# Fitting an antibody Fv to a lysine-rich face of cytochrome c

A surface crowded with lysines is awkward to bind: each flexible side chain offers a hydrocarbon stem for packing but ends in a charge that needs water or a polar partner. This site, on a cytochrome c from Campylobacterota, mixed such lysines with amides and exposed backbone across helices and loops. All structures and binding effects described here were computed, and none was measured.

Target sequence: MKKVFNITISTLLGLTLITTTLSADVTKGKKIYNQKLKAKCGISGKNFAIKHSQDEWEEIYDSGKLNDEIKKICHGSSIDEKSLPHIYDFAYENANDS

Starting Fv: VH: QVQLQQPGTDLVKPGASVKLSCKASGYDLIYALIHWVKQRPGQGLEWIGNIYNGSGYVNQNEKFKNKATLTVDKSSSTAYMHLSSLTSEDSAVYYCAIDDFALIYWGQGTTLTVSS VL: DIVMTQSQKFMSTSVGDRVSVTCKASQNIRKTLAWYQQKPGQSPKALIYSASKRYSGVPDRFTGSGSGTDFTLTISDVQSEDLTEYFCEQQYTVPATFGGGTKLEIK

In silico complex, binder last:
């Protein structure tokens, strides 16, 4: 798992189990959504992702229809093909049944 | 943490224009959508539109297309809403808000009174 | 535009009761539904997102349910501070739209 680091109060007692963490929980797909899609979609990445379940996002992606779905949700916007796997990962991770 | 600061009240005459402000602070606002919401008693809450802080791109409710103009000043992290040709129907509380799933960060609202 | 309807403008209840506030969407919005509480003179406070998920700090007595077009906010063990107004909202499509609100009043 990722990490939330969270920084944690228990670490402030002077003893910290590290782990963190790392994880930035910011994914590449989230960054791409924010930079390339969010403005024209008019909704947060979280609201984009919850439009479908994990199984629905997977079917959309596996059938090659992810940019068609993005155009539907985001008023005609689409993204480059190299970005699609990352948008899929983001949407799947944050789907409405996650 | 995100904080949204709005002036508390504004009094204007019918036919005039007003520019309402919303100053945002918090982590990583470059990707925020700043929403504007109108509330009149008895009319409930109406979404006016939002503006993407990074580019100034506006998504607007068509109902307010000829009434409200949204802008942002990135250097001061301040969003603005310009309301034109004011009438008594424009008297309301106007909120700015930022979302994640829902509108989770709200300004305290500006009460606009358009007096005859 | 998606119309959000809260058919009950006012509901009477008592402290300790269980009350349910309903919201209907004019078309399928899946689970893209939020609930807000608003006290007089204050800005709205988000309670529920994704139809059923509670924001941090929101008491367990607030429960959201539903999907598609029919949604419910249930308040169990009503407290005096809960006697205020509740709105649903969708951000499924632009423009975002709100229900007309339901005020909970003391019986």
């Amino acid at each position: 798992m990722k990490k939330v680091f969270n920084i944690t109060i228990s670490t402030l007692l002077g003893l910290t189990l590290i782990t963190t963490t790392l994880s930035a929980d910011v994914t590449k797909g989230k960054k791409i959504y924010n930079q390339k899609l969010k403005a024209k979609c008019g909704i947060s990445g979280k609201n984009f992702a919850i439009k479908h379940s994990q199984d629905e996002w997977e079917e959309i992606y596996d059938s090659g229809k992810l940019n068609d779905e993005i155009k539907k949700i985001c008023h005609g916007s689409s993204i480059d093909e190299k970005s699609l796997p990352h948008i899929y990962d983001f949407a799947y991770e944050n789907a409405n049944d996650s | 943490q995100v904080q949204l600061q709005q002036p508390g009240t504004d009094l204007v005459k019918p036919g005039a224009s007003v520019k309402l402000s919303c100053k945002a602070s918090g982590y990583d606002l470059i990707y925020a959508l700043i929403h504007w919401v109108k509330q009149r008693p008895g009319q409930g809450l109406e979404w006016i539109g939002n503006i993407y802080n990074g580019s100034g791109y506006v998504n607007q409710n068509e109902k307010f297309k000829n009434k409200a103009t949204l802008t942002v000043d990135k250097s001061s992290s301040t969003a603005y809403m310009h309301l034109s040709s004011l009438t008594s129907e424009d008297s309301a509380v106007y909120y700015c808000a930022i979302d994640d799933f829902a509108l989770i960060y709200w300004g305290q609202g500006t009460t606009l009174t358009v007096s005859s | 535009d998606i119309v959000m309807t809260q058919s009950q403008k006012f509901m009477s209840t008592s402290v300790g009761d269980r009350v349910s506030v309903t919201c209907k969407a004019s078309q399928n919005i899946r689970k893209t539904l939020a609930w807000y509480q608003q006290k007089p003179g204050q800005s709205p406070k988000a309670l529920i997102y994704s139809a059923s998920k509670r924001y941090s700090g929101v008491p367990d007595r607030f429960t959201g349910s539903g999907s598609g077009t029919d949604f419910t906010l249930t308040i169990s063990d009503v407290q005096s501070e809960d006697l205020t107004e509740y709105f649903c909202e969708q951000q499924y499509t632009v423009p975002a739209t709100f229900g007309g609100g339901t005020k909970l009043e003391i019986k």

Numbering ran sequentially along each chain, without a standard antibody scheme. The heavy chain initially covered the target from Asn34 to Ile50, while the light chain reached Asn47, Ile50, Lys51, Glu56 and His75. The starting Fv served as the current lead, and each variant was built on the lead of the moment.

## Light-chain Arg30→His/Lys31→Phe

Against the target, the light-chain Arg30→His/Lys31→Phe variant was predicted to perform worse than the current lead. Arg30, in CDR-L1, had formed a salt bridge with target Glu56 and both packed on target Lys51 and hydrogen-bonded to its backbone. The shorter, mostly neutral histidine only grazed Lys51. Phe31 gained packing on target Asn96, which probably could not repay those losses.

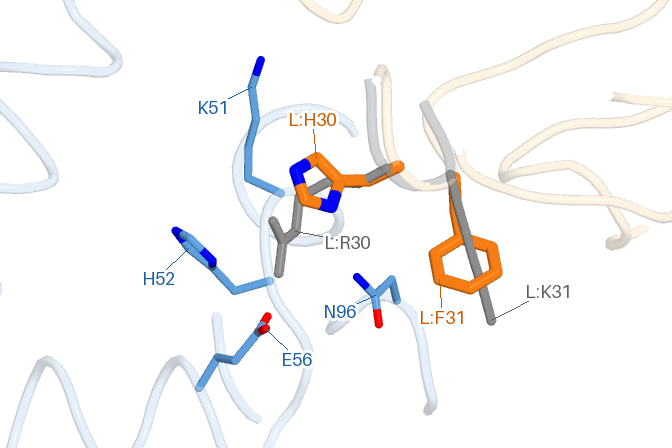
Light-chain Arg30→His/Lys31→Phe is shown with old side chains in gray, new ones in orange, and target Lys51, His52, Glu56 and Asn96 in blue. The close-ups each come from a single predicted structure, whose polar contacts are dashed; some don't hold up in repeat predictions, and the text doesn't count them.

## Heavy-chain Tyr57→Leu with light-chain Thr93→Asp

My expectation from the modelling was that heavy-chain Tyr57→Leu/light-chain Thr93→Asp greatly weakened binding. Leucine kept the CDR-H2 tyrosine's packing on target Ala39 and Lys40, and position 93 stayed marginal. Elsewhere, heavy-chain Asp100 lost its backbone hydrogen bond to target Ser44, and heavy-chain Phe101 left target Ile50. Neither mutation could be blamed individually.

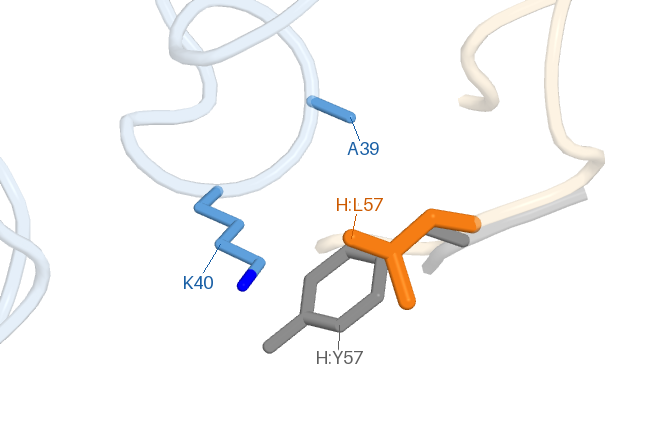
Heavy-chain Tyr57→Leu is shown beside target Ala39 and Lys40.

## Heavy-chain Tyr31→Trp with light-chain Lys31→Pro

In the prediction, the heavy-chain Tyr31→Trp/light-chain Lys31→Pro variant performed worse than the current lead. Tryptophan preserved the CDR-H1 packing on target Asn34 and Gln35 and the backbone hydrogen bond to target Lys38, but lost tyrosine's hydrogen bond to Gln35. Proline packed on target Asn96. Either the missing bond or a stiffened CDR-L1 might have been responsible.

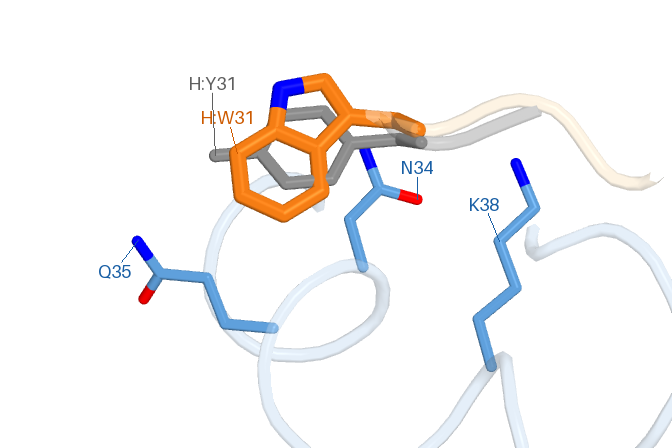
Heavy-chain Tyr31→Trp is shown with target Asn34, Gln35 and Lys38.

## Heavy-chain Tyr57→Pro/Asp99→Glu

Heavy-chain Tyr57→Pro/Asp99→Glu, compared with the current lead, was predicted to reduce affinity sharply. No reliable complex emerged. Proline removed the ring lying against target Ala39 and Lys40 and may have distorted CDR-H2, while glutamate lengthened a CDR-H3 side chain that had only brushed target Ser44. Their effects could not be separated.

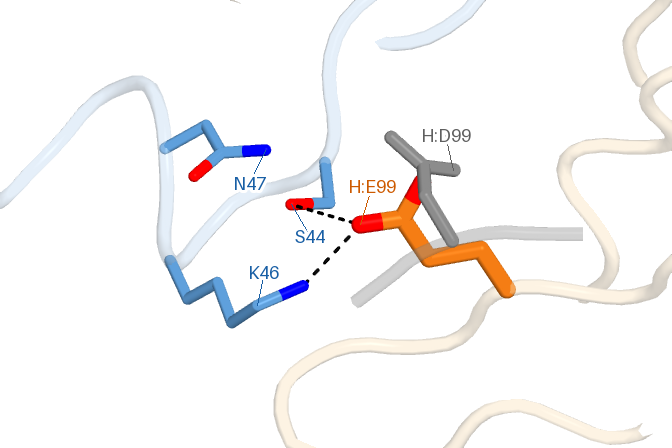
Heavy-chain Asp99→Glu is shown near target Ser44, Lys46 and Asn47.

## Heavy-chain Tyr57→Phe/Asp99→Ser

The heavy-chain Tyr57→Phe/Asp99→Ser variant was predicted to perform on par with the current lead and was not carried forward. Phenylalanine still packed on target Ala39 and Lys40, suggesting that the hydroxyl was dispensable. Ser99 made no stable contact.

Other heavy-chain contacts were traded. Asp100 gained a salt bridge to target Lys38, and Phe101 reached target Lys30 and took over the backbone hydrogen bond to target Ser44. Meanwhile, Tyr31 lost its bond to target Gln35 and Leu33 left target Gly42.

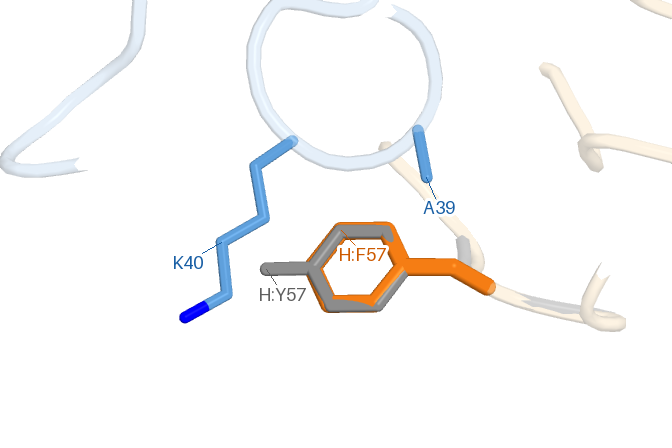
Heavy-chain Tyr57→Phe is shown beside target Ala39 and Lys40.

## Heavy-chain Tyr52→Lys

My reading of the prediction was that heavy-chain Tyr52→Lys severely weakened binding. The CDR-H2 tyrosine had packed on target Lys38 and Ala39 and hydrogen-bonded to the backbone of target Asn34. With lysine, the Fv found no dependable position. Replacing a rigid ring with a flexible cation beside Lys38 plausibly cost packing and added repulsion.

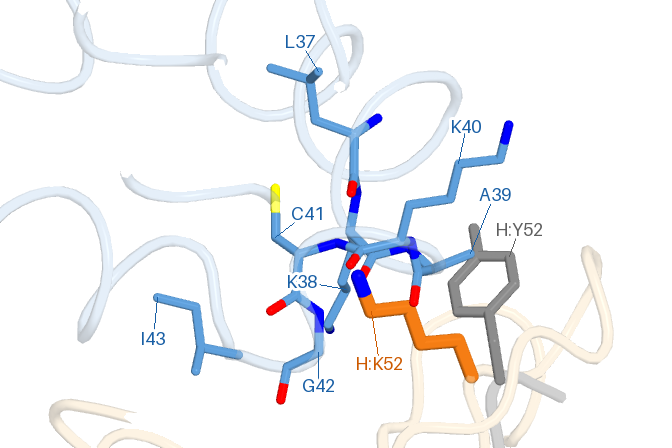
Heavy-chain Tyr52→Lys is overlaid on the earlier pose, beside target residues Leu37 through Ile43.

## Heavy-chain Leu33→Tyr with light-chain Tyr92→Gln

As modelled, the heavy-chain Leu33→Tyr/light-chain Tyr92→Gln variant performed far worse than the current lead. Leu33, in CDR-H1, had nestled against target Lys38, Gly42 and Ile43. Tyr92, in CDR-L3, had packed on target Lys51 and bonded to it through its own backbone. No credible pose remained, perhaps through crowding at position 33, loss of the ring at 92, or both.

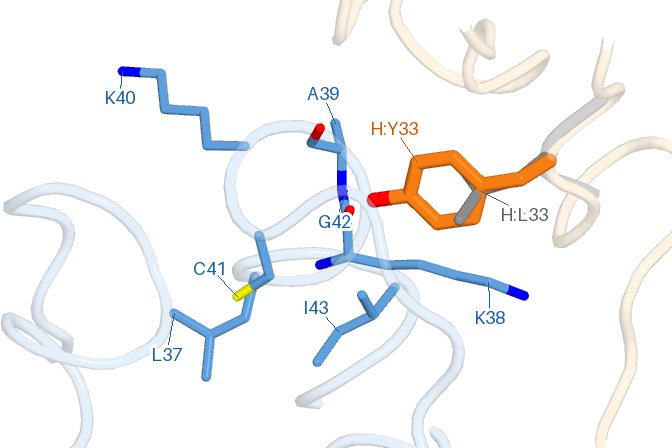
Heavy-chain Leu33→Tyr is overlaid on the earlier pose, beside target residues Leu37 through Ile43.

## Heavy-chain Leu33→Asp

Heavy-chain Leu33→Asp was predicted to reduce affinity greatly relative to the current lead. The complex could not be placed with confidence. Although target Lys38 offered a nearby positive charge, leucine had also covered target Gly42 and Ile43. A carboxylate there probably gave up water without replacing that nonpolar packing.

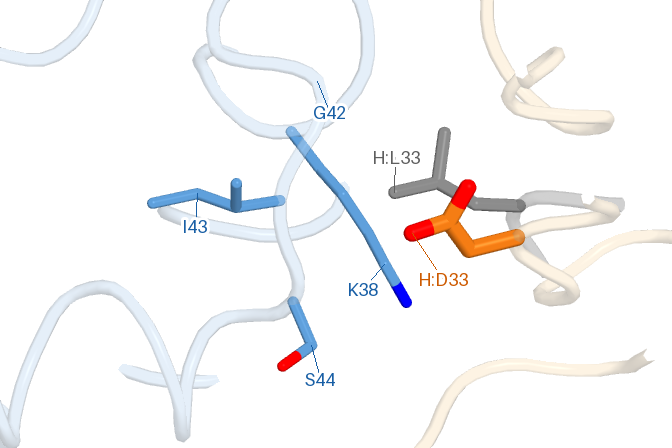
Heavy-chain Leu33→Asp is overlaid on the earlier pose, with target Lys38, Gly42, Ile43 and Ser44.

## Heavy-chain Tyr31→Phe/Tyr57→Gly

Against the target, the heavy-chain Tyr31→Phe/Tyr57→Gly variant was expected to perform far worse than the current lead. Phe31 retained its contacts with target Asn34 and Lys38 but lost Gln35 altogether. Gly57, lacking a side chain, merely skimmed target Ala39. Heavy-chain Leu33 also left target Gly42, and heavy-chain Asp100 lost its bond to target Ser44, suggesting a broader loosening.

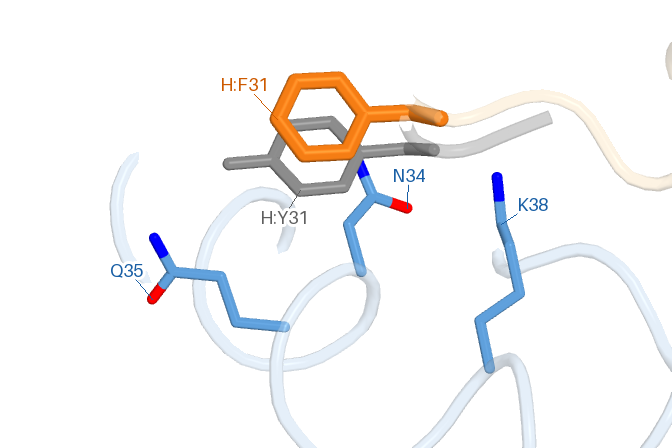
Heavy-chain Tyr31→Phe is shown with target Asn34, Gln35 and Lys38.

## Heavy-chain Asp100→Tyr with light-chain Lys31→Arg

My guess, following the prediction, was that heavy-chain Asp100→Tyr/light-chain Lys31→Arg weakened binding considerably. Tyr100 kept the backbone bond to target Ser44 and the packing on target Lys46, but could not keep aspartate's salt bridge to that lysine. Its backbone bonded to target Asn47, which heavy-chain Phe101 released. Arg31 only grazed target Glu56 and Asn96, while light-chain Arg30 lost its Glu56 salt bridge. The broken charge pairs were a likely cause.

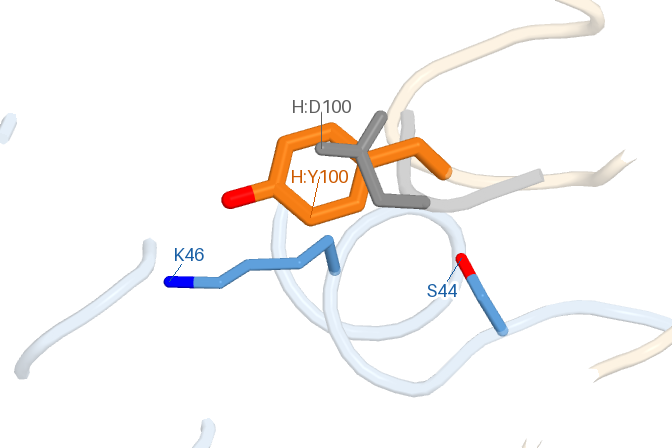
Heavy-chain Asp100→Tyr is shown with target Ser44 and Lys46.

## Heavy-chain Tyr57→Ile/Asn59→Gln

The heavy-chain Tyr57→Ile/Asn59→Gln variant performed far worse than the current lead in the calculation. It yielded no trustworthy pose. Asn59, in CDR-H2, had hydrogen-bonded to the backbone of target Ala39 and packed on target Gly42. A longer amide may have overshot that partner, while isoleucine removed the flat ring against target Ala39 and Lys40.

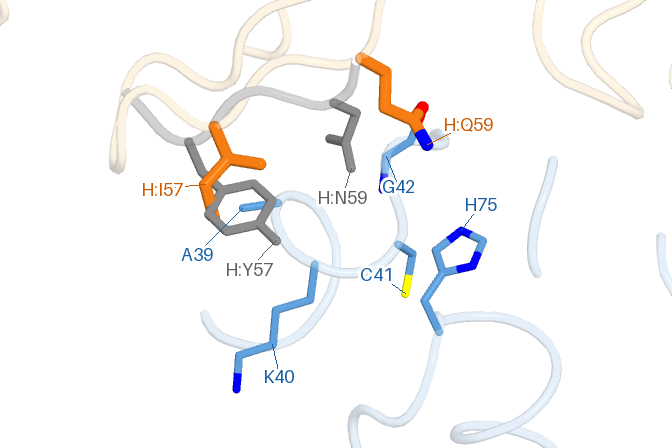
Heavy-chain Tyr57→Ile/Asn59→Gln is shown with target Ala39, Lys40, Cys41, Gly42 and His75.

## Heavy-chain Leu33→Lys/Asp100→Ile

Heavy-chain Leu33→Lys/Asp100→Ile, compared with the current lead, was predicted to reduce affinity. The Fv adopted a different pose, in which Lys33 formed a salt bridge with target Asp89 instead of packing on target Lys38, Gly42 and Ile43. Ile100 held no lasting contact, giving up target Ser44 and Lys46. The new charge pair thus belonged to another binding mode and did not reinforce the original one.

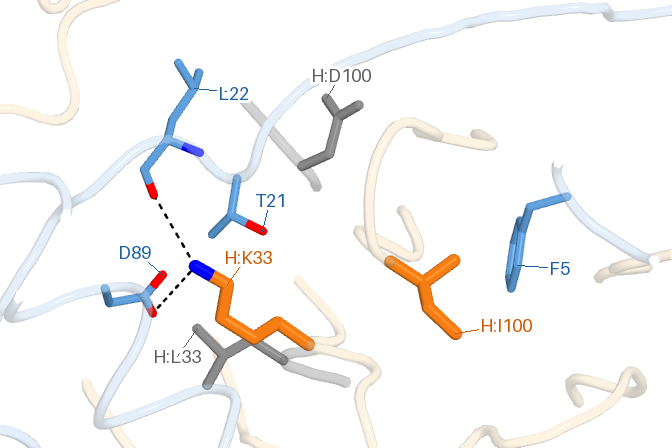
Heavy-chain Leu33→Lys/Asp100→Ile is shown with the old binder laid onto the new pose, near target Phe5, Thr21, Leu22 and Asp89.

## Light-chain Thr93→Met

The light-chain Thr93→Met variant was predicted to perform better than the current lead, and replaced it. The CDR-L3 threonine had scarcely reached target Lys51, and methionine made no persistent contact, so direct packing did not explain the gain.

Heavy-chain Asp99 now packed on target Ser44 and hydrogen-bonded to its side chain and backbone. In the light chain, Arg30 lost its packing on target Lys51, Tyr92 its backbone bond to that residue, and Thr32 its packing on target Ile50. The benefit may have come from a subtle reseating of the Fv.

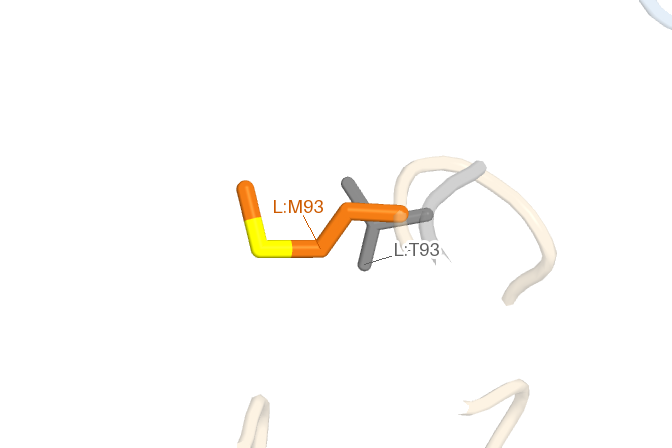
Light-chain Thr93→Met is shown with no target residue close enough to be drawn.

## Heavy-chain Leu33→Asn

I expected from the model that heavy-chain Leu33→Asn greatly weakened binding relative to the Met93 lead. No convincing complex formed. Asparagine is close to leucine in size and is uncharged, so the result suggested that the patch at target Lys38, Gly42 and Ile43 required a nonpolar partner.

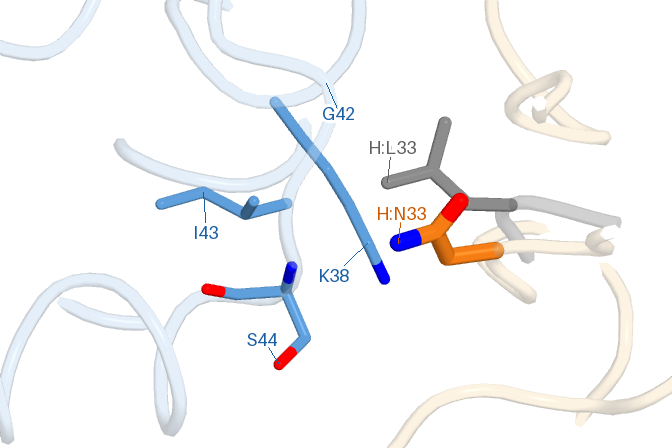
Heavy-chain Leu33→Asn is overlaid on the earlier pose, with target Lys38, Gly42, Ile43 and Ser44.

## Heavy-chain Leu33→Phe

Against the target, the heavy-chain Leu33→Phe variant was computed to perform far worse than the current lead. Its placement was again uncertain. Phenylalanine preserved hydrophobicity but was larger and flatter, so the space against target Lys38, Gly42 and Ile43 apparently selected for shape as well.

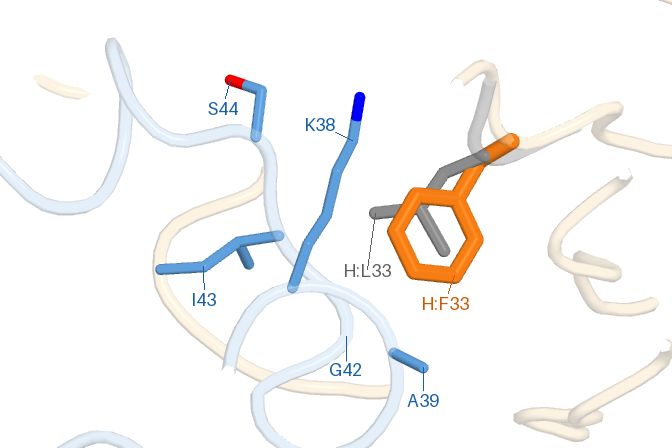
Heavy-chain Leu33→Phe is shown with target Lys38, Ala39, Gly42, Ile43 and Ser44.

## Heavy-chain Asn50→Ile

Heavy-chain Asn50→Ile, set against the current lead, was predicted to cut affinity steeply. The CDR-H2 asparagine had hydrogen-bonded to the backbone of target Gly42, and without it no well-defined pose appeared. Isoleucine's side chain could not supply that bond and may have left a backbone polar group covered but unpaired.

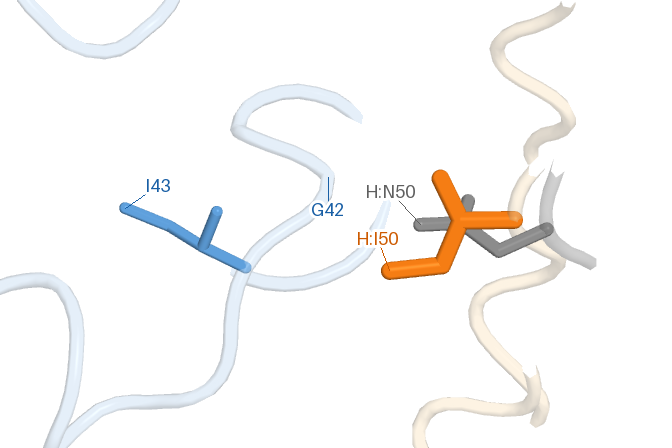
Heavy-chain Asn50→Ile is overlaid on the earlier pose, with target Gly42 and Ile43.

## Light-chain Lys31→Leu/Thr32→Ser

The light-chain Lys31→Leu/Thr32→Ser variant was predicted to outperform the current lead and was carried forward along with Met93. Leucine packed on target Asn96, which lysine had only brushed. Serine kept threonine's faint contact with target Ile50 and Lys51, but not with Asn47.

In the heavy chain, Asp99 gained a salt bridge to target Lys46 and a hydrogen bond to target Asn47, and Phe101 packed on target Lys30. Asp99 lost its bond to the backbone of target Ser44, while Asp100 lost its Ser44 bond and Lys46 packing. Phenylalanine and proline at light-chain 31 had also packed on Asn96 in unsuccessful pairs, so that contact alone was no guarantee, and neither mutation could claim sole credit.

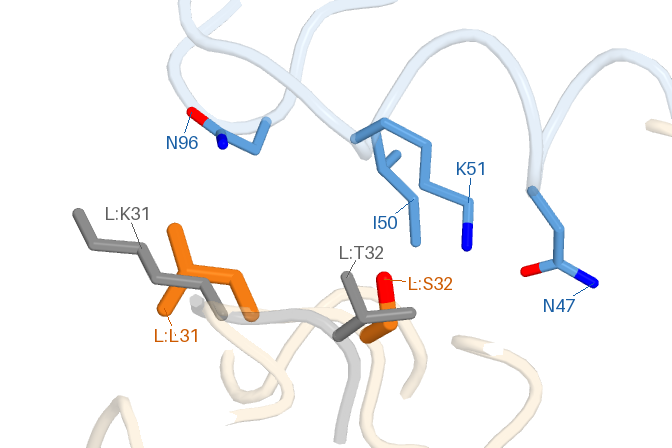
Light-chain Lys31→Leu/Thr32→Ser is shown with target Asn47, Ile50, Lys51 and Asn96.

## Heavy-chain Leu33→Lys

My inference from the prediction was that heavy-chain Leu33→Lys drastically weakened binding relative to the current lead. Introduced without a partner mutation, lysine gave no reliable pose. It probably disrupted the nonpolar fit against target Gly42 and Ile43 while bringing a like charge toward target Lys38.

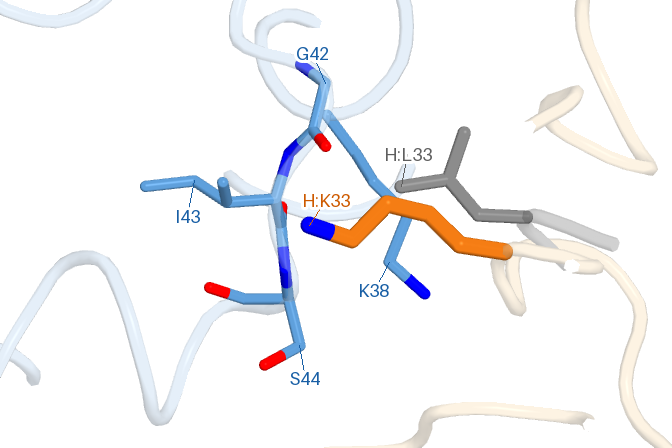
Heavy-chain Leu33→Lys is overlaid on the earlier pose, with target Lys38, Gly42, Ile43 and Ser44.

## The resulting design

The best design carried light-chain Lys31→Leu/Thr32→Ser/Thr93→Met and an unchanged heavy chain. It was predicted to bind far better than the starting Fv, with a confidently modelled interface.

Final Fv: VH: QVQLQQPGTDLVKPGASVKLSCKASGYDLIYALIHWVKQRPGQGLEWIGNIYNGSGYVNQNEKFKNKATLTVDKSSSTAYMHLSSLTSEDSAVYYCAIDDFALIYWGQGTTLTVSS VL: DIVMTQSQKFMSTSVGDRVSVTCKASQNIRLSLAWYQQKPGQSPKALIYSASKRYSGVPDRFTGSGSGTDFTLTISDVQSEDLTEYFCEQQYMVPATFGGGTKLEIK

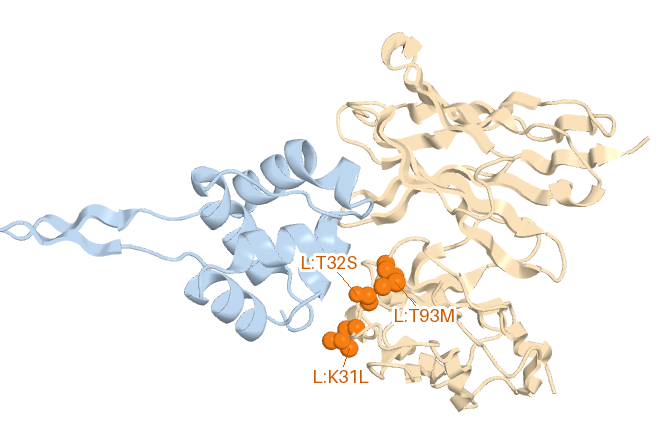
The whole final complex is shown with the target in pale blue, the binder in pale orange, and side chains differing from the start as orange spheres.

## What this target wanted from a binder

The predictions favored a precise heavy-chain fit against the target from Asn34 to Ile43. Single mutations made the clearest case for a branched, nonpolar leucine at 33, a hydrogen-bonding amide at 50 and a tyrosine at 52. Paired mutations gave weaker support to tyrosine at 31, an aromatic ring at 57 and a short amide at 59.

Beyond that patch, the favored design paired target Lys46 with a CDR-H3 carboxylate, ultimately heavy-chain Asp99, although serine there had been tolerated earlier. Heavy-chain Phe101 packed on target Lys30, Gly45, Lys46, Phe90 and Asn94. In the light chain, Arg30 held target Glu56 and Lys51, Tyr92 again bonded to Lys51, and Gln91 bonded to target Asn47. Light-chain Tyr49 and Tyr55 met target Lys46, Ser50 met target Ile50, and Lys53 met target Asn96 and Ser98, though these were never varied.

The predicted gains came from lightly engaged light-chain positions: leucine at 31 together with a small serine at 32, and methionine at 93, apparently acting indirectly. The predictions disfavored charged, polar or aromatic side chains at heavy-chain 33, lysine at heavy-chain 52, and mutations that surrendered hydrogen bonds to the target backbone or salt bridges without replacing them.